# Mutating a minibinder against GspM

A threonine, small and polar between two isoleucines, stood near the start of a helix in the target, the type II secretion system protein GspM from Nitrobacteraceae. That helix and a neighboring strand formed the site for a 94-residue minibinder. All structures and binding outcomes described here were computed, and none was measured.

Target sequence: MEGATITIAGAALLQRASAAVTKFGGNVLSSQVDLQGSQKKAGFVTIIVSFEIPQTGLQQLLYDIEAGMPLLFVDQLIVQTPAGFGAPGEGKLRILLTISGQWRGAK

Starting binder: SNKVKIKEKGIYEITERAKAKKGKRYEIRLKIKVGDDEAEVKIDVDAEDKDLELPIHLRVLFDPGDTVSWGANNLEIDKDDKDVTVKVTVRKIN

In silico complex, binder last:
């Protein structure tokens, strides 16, 4: 199958990440393919997803990403708690997650 | 129209913004087609407890003839629903 492009690979990765967020009880707030960072010729595609999710859901999500196929890498994880230090939150974290995966379409 | 055909090679910013009214669950879709290949992003939006707004951003390289299309529907009845609206902009960026 010729013609798998970085654009298609990016959309597929975004779908996988977004589905995982929803699966574990989260809500996606934004998602994007980072084409500017993927100008590298390393064959990697990078996405950035912002979401809210319960703390237990985040643990499940990260395990799913790290244990799943195809292999994905967490490049950045920023976690914000809505109620400050140690305060009981409303049960949800605000997350900014940068994920990359190897794109294999260009041989 | 819920589809855009790319006319010039370039880097594009695609923004899909879905607004979903409280009380239902929805599916938001964004489909891209590059040559003979295609991919679709489907996101379930659970708005049972509150109104939600969901942005999807793509910054991607397209060639002439590539397409972007989108949609949304009510998950419970698998049909269109006026309580979910989708606005998409496709903008060539330098």
């Amino acid at each position: 199958m010729e013609g798998a492009t970085i654009t298609i690979a990016g959309a597929a990765l975004l779908q996988r990440a977004s589905a995982a967020v929803t699966k574990f009880g989260g809500n996606v707030l934004s998602s994007q393919v980072d084409l500017q960072g993927s100008q590298k010729k390393a064959g990697f595609v990078t996405i950035i997803v912002s979401f809210e999710i319960p703390q237990t859901g985040l643990q499940q999500l990260l395990y799913d990403i790290e244990a799943g196929m195809p292999l994905l890498f967490v490049d950045q994880l920023i976690v914000q708690t809505p109620a400050g230090f140690g305060a009981p939150g409303e049960g949800k974290l605000r997350i900014l997650l940068t994920i990359s995966g190897q794109w294999r379409g260009a041989k | 129209s819920n589809k855009v055909k790319i006319k010039e090679k370039g880097i594009y910013e695609i923004t899909e913004r879905a607004k979903a009214k409280k009380g239902k669950r929805y599916e938001i879709r964004l489909k891209i087609k590059v040559g003979d290949d295609e991919a679709e992003v489907k996101i379930d939006v659970d708005a049972e407890d509150k109104d939600l707004e969901l942005p999807i951003h793509l910054r991607v390289l397209f060639d002439p003839g590539d397409t972007v299309s989108w949609g949304a529907n009510n998950l419970e009845i698998d049909k269109d629903d006026k309580d979910v609206t989708v606005k998409v902009t496709v903008r060539k960026i330098n």

The binder's third strand covered this threonine, Thr7, its fourth lay along the helix, and its fifth paired with the target strand. Each step mutated the parent, the best design so far.

1. For F62N, the predicted binding verdict was unfavorable. Binder Phe62, on strand 5, had only grazed target Thr7, yet the asparagine variant could not be placed reliably. So light a contact did not explain the loss.

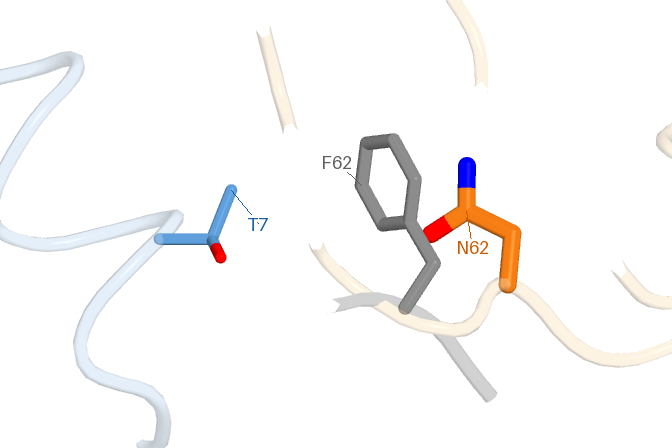
F62N beside Thr7, with the old side chain gray, the new one orange and the target blue. In every panel, a dashed line is a polar contact in that particular model; a bond that most other predictions lack is treated as absent in the text.

2. With K42E and I56L, predicted affinity was lower than the parent's. Binder Lys42 had made a backbone hydrogen bond to target Gln15, while Ile56 brushed target Leu14 and Ser31. No dependable complex emerged, and the charge reversal could not be separated from the change in branching.

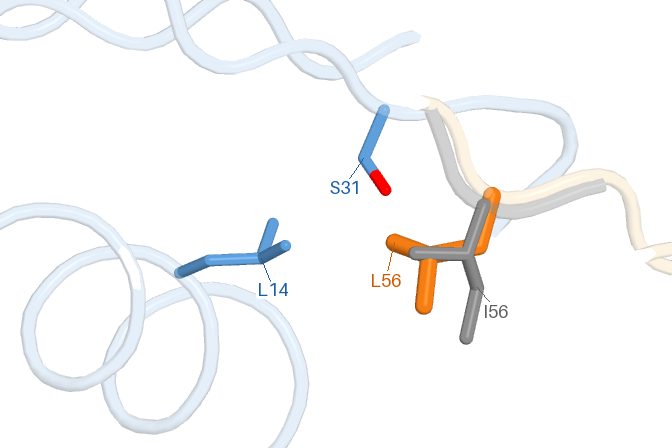
I56L with target Leu14 and Ser31.

3. The computed binding call for V41M was a loss. Binder Val41, on strand 4, had rested against Ala11 and Leu14 of the target helix. The variant's placement was uncertain, perhaps because methionine was too long for that space.

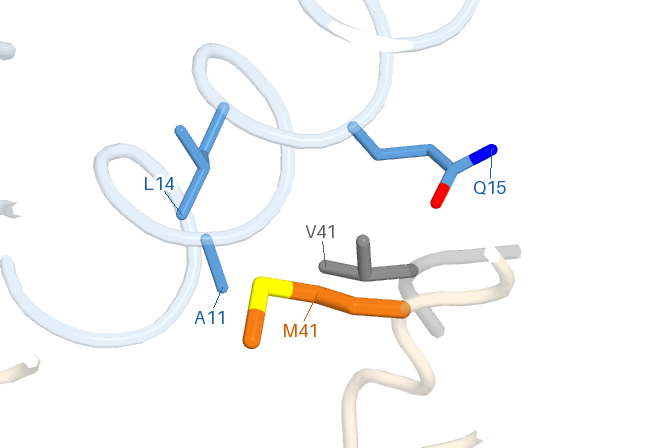
V41M with target Ala11, Leu14 and Gln15.

4. The E38D and R59A variant seemed, in the model, to bind less strongly than the parent. Binder Glu38 had lightly touched target Ile8, as Arg59 had target Val33 and Leu35. Shortening both left no convincing binding arrangement, for reasons these contacts did not reveal.

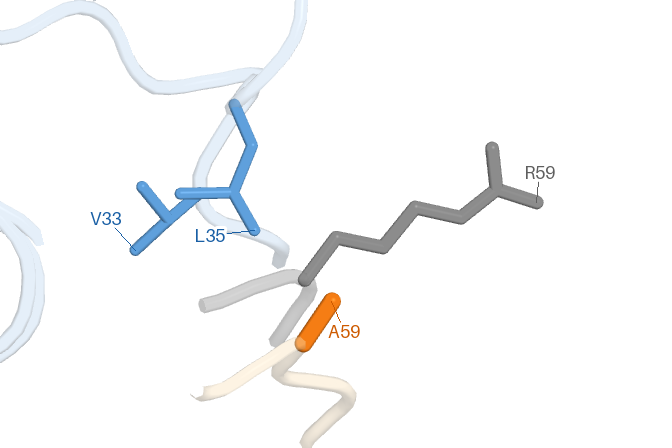
R59A with target Val33 and Leu35.

5. With V34Q and L54N, the interface was predicted to bind far better. On strand 3, binder Gln34 kept valine's packing against target Thr5, Thr7 and Ile8 and added a hydrogen bond to Thr5, a natural partner for an amide. On strand 5, Asn54 loosened leucine's hold on target Val28 and Leu29, while binder Val60 gained packing on target Leu35. Neither mutation was tested alone, and both were carried forward.

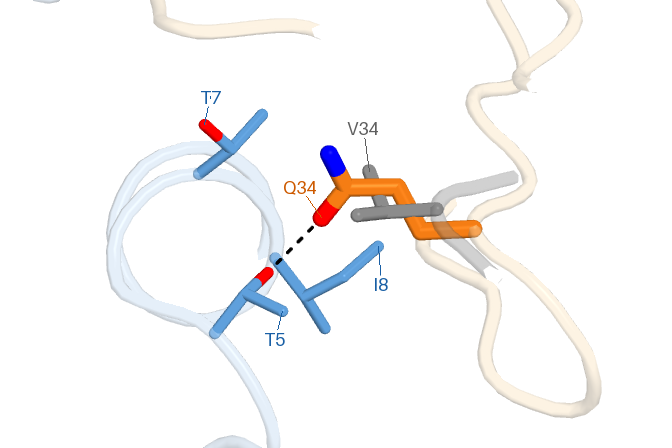
V34Q with target Thr5, Thr7 and Ile8.

6. For V41I, the modelled verdict was unfavorable. Isoleucine met target Ala11 and Leu14 just as valine had, and binder Asp37 gained contact with target Thr5. These contacts left the loss unexplained.

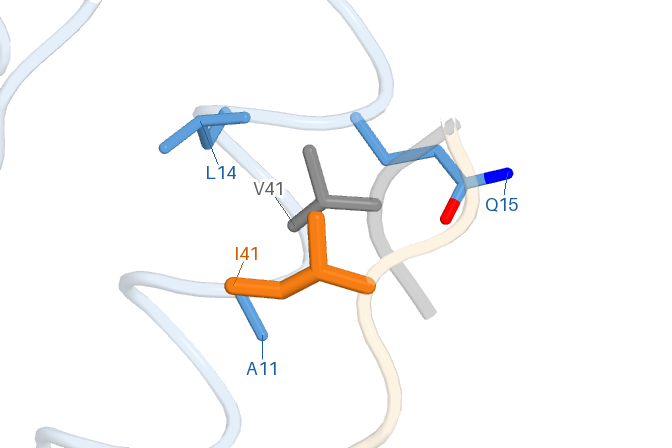
V41I with target Ala11, Leu14 and Gln15.

7. With N54K and L61T, expected affinity was far lower than the parent's. Binder Leu61 had made a backbone hydrogen bond to target Thr7, whereas Thr61 merely skimmed target Leu35. Lys54 kept a faint contact with target Leu29 but none with Val28. The lost bond may have mattered, and relief of a like-charge approach between binder Lys50 and target Arg94 evidently did not compensate.

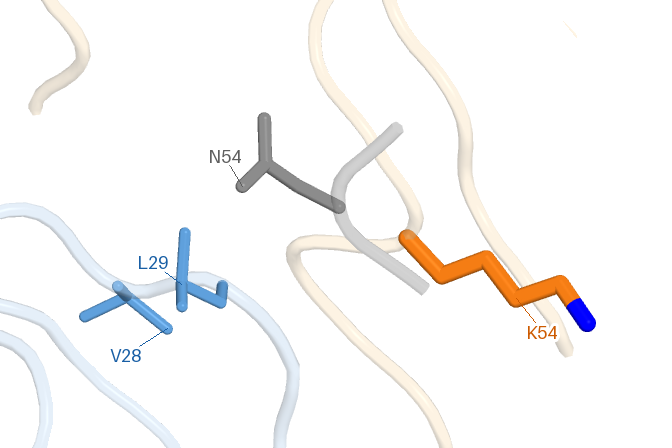
N54K with target Val28 and Leu29.

8. The predicted call for E40V was a loss. Binder Glu40, on strand 4, had just reached target Gln15, and valine grazed both Ala11 and Gln15. The mutation removed a charge without adding firm packing, but the contacts offered no clear cause.

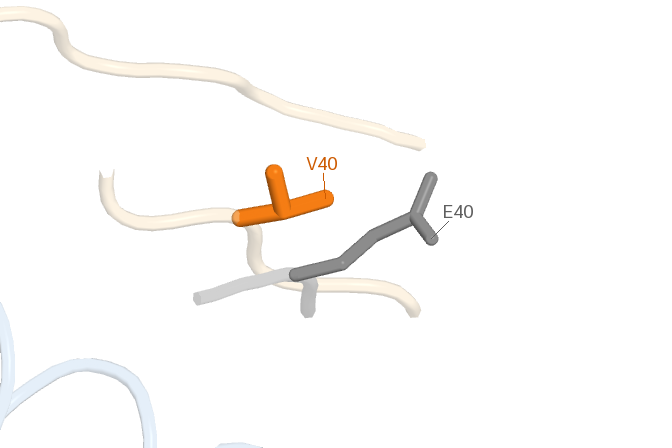
E40V, with no target residue near enough to draw.

9. The L58M variant appeared, by computation, to bind more strongly than the parent. Binder Leu58, on strand 5, had leaned on target Val33, and methionine also reached Ala11. Its flexible, unbranched chain probably suited the nonpolar space between the target's strand and helix. Binder Lys50 also ceased to lie near the like charge of target Arg94. The mutation was kept.

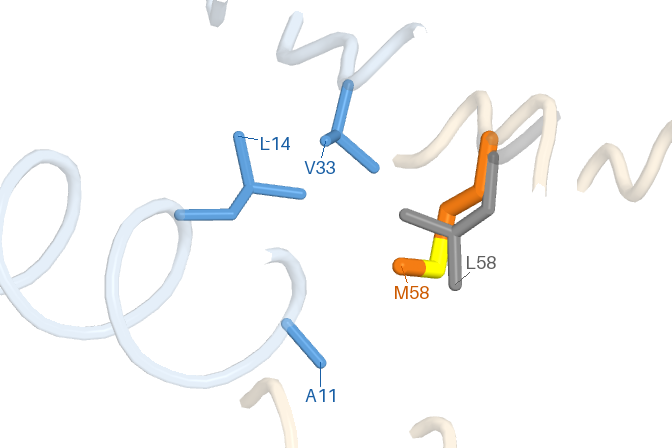
L58M with target Ala11, Leu14 and Val33.

10. With V41I and L61P, the modelled interface bound better. Binder Pro61 retained the backbone hydrogen bond to target Thr7 and settled against Ile6 and Leu35, nonpolar partners for its ring. Ile41 still met target Ala11 and Leu14, and binder Met58 now reached Leu14 too. Since V41I alone had lost in step 6, proline was the likelier contributor, although that earlier parent lacked Met58. Both mutations were carried forward.

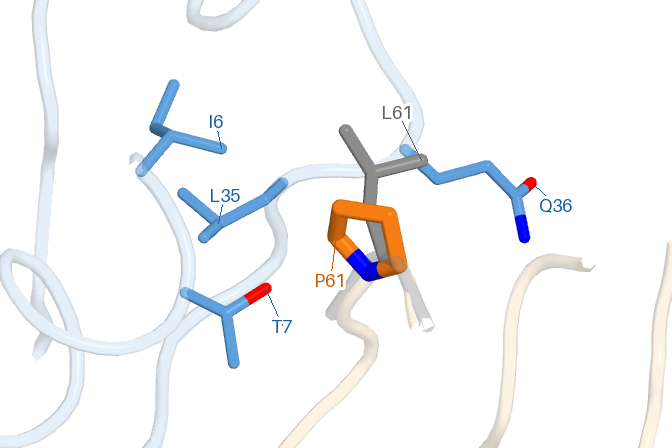
L61P with target Ile6, Thr7, Leu35 and Gln36.

11. For H57F and R59M, the computed verdict was unfavorable. Binder Phe57 preserved histidine's backbone pairing with target Ser31 and Val33 and its packing on Gln32. In this parent, binder Arg59 had paired with the backbone of target Val33 and Leu35 and formed a salt bridge to Asp34. Met59 made only glancing contacts, and binder Met58 lost target Leu14.

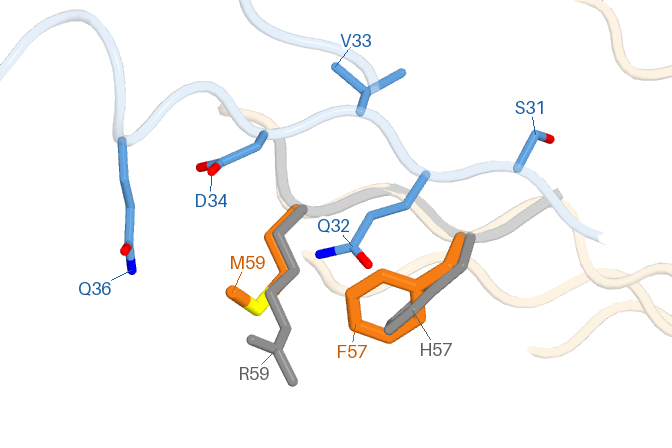
R59M and H57F with target Ser31, Gln32, Val33, Asp34 and Gln36.

12. With R59M alone, predicted affinity was lower than the parent's. Backbone pairing with target Val33 and Leu35 survived, but the packing and salt bridge with Asp34 disappeared, and binder Met58 again lost target Leu14. This suggested that arginine's positive side chain contributed something beyond strand pairing.

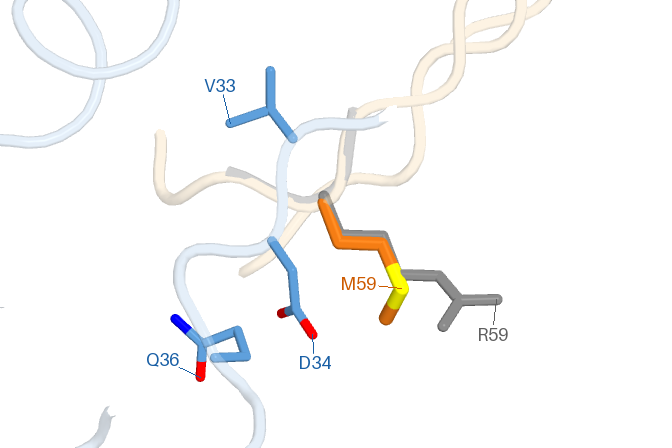
R59M with target Val33, Asp34 and Gln36.

13. The modelled binding call for A39I and N54S was essentially no change. Binder Ile39 extended alanine's contact with target Ile8 to Ala11 and Ala12, while Ser54, like asparagine, only brushed the target strand. Binder Ile43 gained packing on target Ser18, and binder Asp46 a backbone hydrogen bond to target Asn27. The added contacts brought no evident benefit, and the parent was retained.

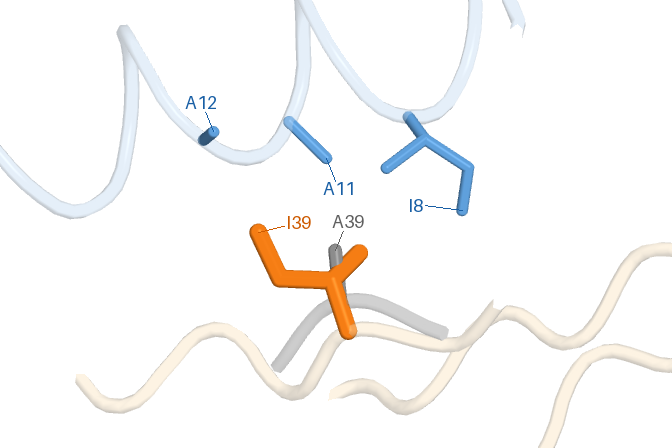
A39I with target Ile8, Ala11 and Ala12.

14. The Q34T and P61E variant was predicted to bind far less strongly than the parent. The shorter binder Thr34 lay against target Ile8, giving up glutamine's hydrogen bond to Thr5 and packing on Thr5 and Thr7. Charged Glu61 kept the backbone bond to target Thr7 but lost proline's contacts with Ile6 and Leu35. Binder Met58 also lost target Leu14, though binder Asp37 gained a hydrogen bond to the backbone of target Ala4. Either mutation could have been responsible.

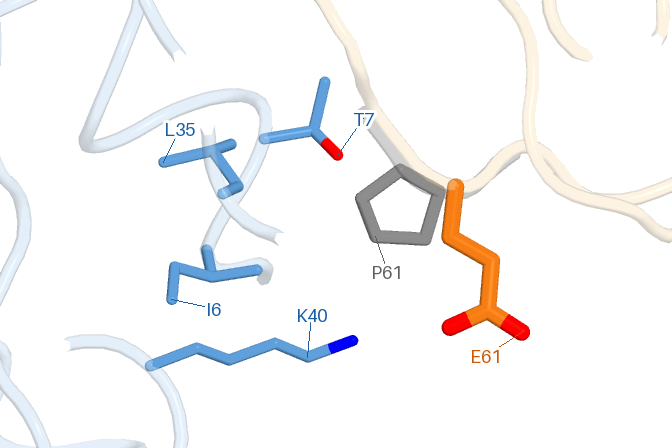
P61E with target Ile6, Thr7, Leu35 and Lys40.

15. With L52K and I56R, the computed interface bound worse. Binder Lys52 lost leucine's light touch on target Val28 and Leu29, and binder Pro55 lost a backbone hydrogen bond to target Ser31. Where Ile56 had grazed Ser31, arginine lay against target Leu14, possibly at the cost of placing a charge on a nonpolar surface.

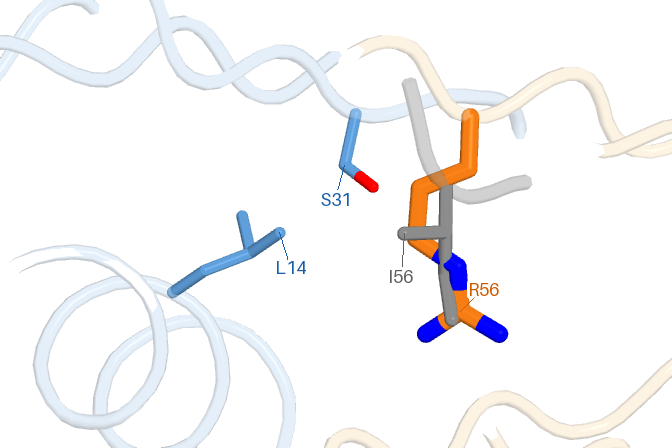
I56R with target Leu14 and Ser31.

16. For P55F, the predicted verdict was favorable. Binder Pro55 had paired with the backbone of target Ser31, whereas Phe55 paired with both Leu29 and Ser31 and covered Ser30. Proline lacks a backbone NH, so replacing it plausibly extended the strand pairing. Binder Asp46 and Asn54 gained hydrogen bonds to target Asn27 and Val28, respectively, and binder Lys50 formed a salt bridge with target Glu52. The mutation was kept.

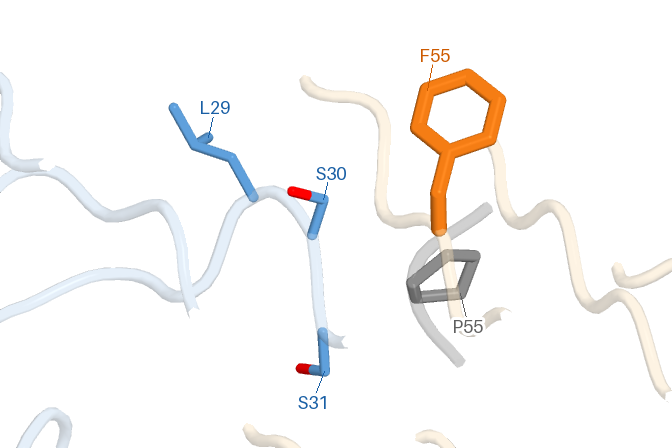
P55F with target Leu29, Ser30 and Ser31.

17. With E38V and E53D, expected affinity was far lower than the parent's. Both binder positions remained peripheral, 38 near target Ile8 and 53 near target Leu29. However, binder Gln34 shifted its hydrogen bond from target Thr5 to Thr7 and yielded its packing on Thr5 and Ile8 to binder Asp37. The damage may therefore have been indirect.

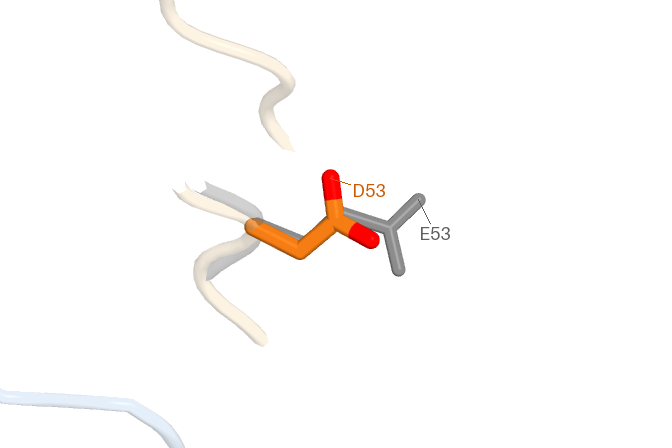
E53D, with no target residue near enough to draw.

The best design came from step 16 and carried V34Q, V41I, L54N, P55F, L58M and L61P. It was predicted to bind far better than the starting binder, with a confidently modelled interface.

Final binder: SNKVKIKEKGIYEITERAKAKKGKRYEIRLKIKQGDDEAEIKIDVDAEDKDLENFIHMRVPFDPGDTVSWGANNLEIDKDDKDVTVKVTVRKIN

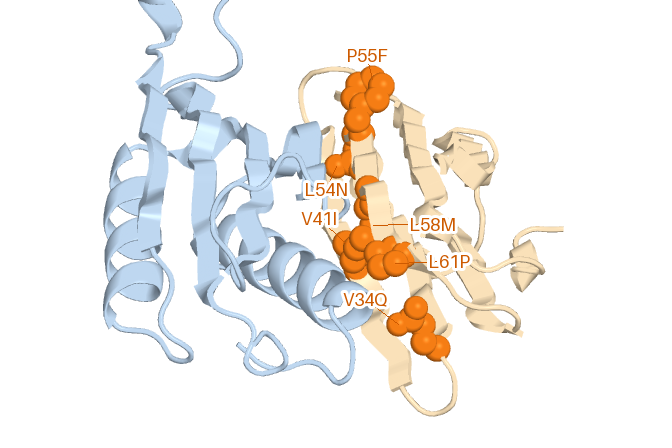
The final complex, with the target pale blue, the binder pale orange and the mutated side chains as orange spheres.

Overall, the predictions favored a binder that paired with the target strand through positions 55, 57 and 59 while covering the adjacent helix. They preferred phenylalanine to proline at 55, probably for its backbone NH, along with a flexible nonpolar methionine at 58 and a positive arginine at 59 opposite target Asp34. Around target Thr7, they favored a long hydrogen-bonding glutamine at binder position 34 and a compact proline at 61, although each arrived with another mutation. Binder position 41 accommodated valine or, depending on context, isoleucine against target Ala11 and Leu14.

The predictions argued against methionine at binder positions 41 and 59, and against combinations that disturbed the hydrogen bonds from Gln34 to target Thr5 or from position 61 to target Thr7. They also disfavored F62N and E40V, so a light contact with this target did not make a binder residue safe to replace.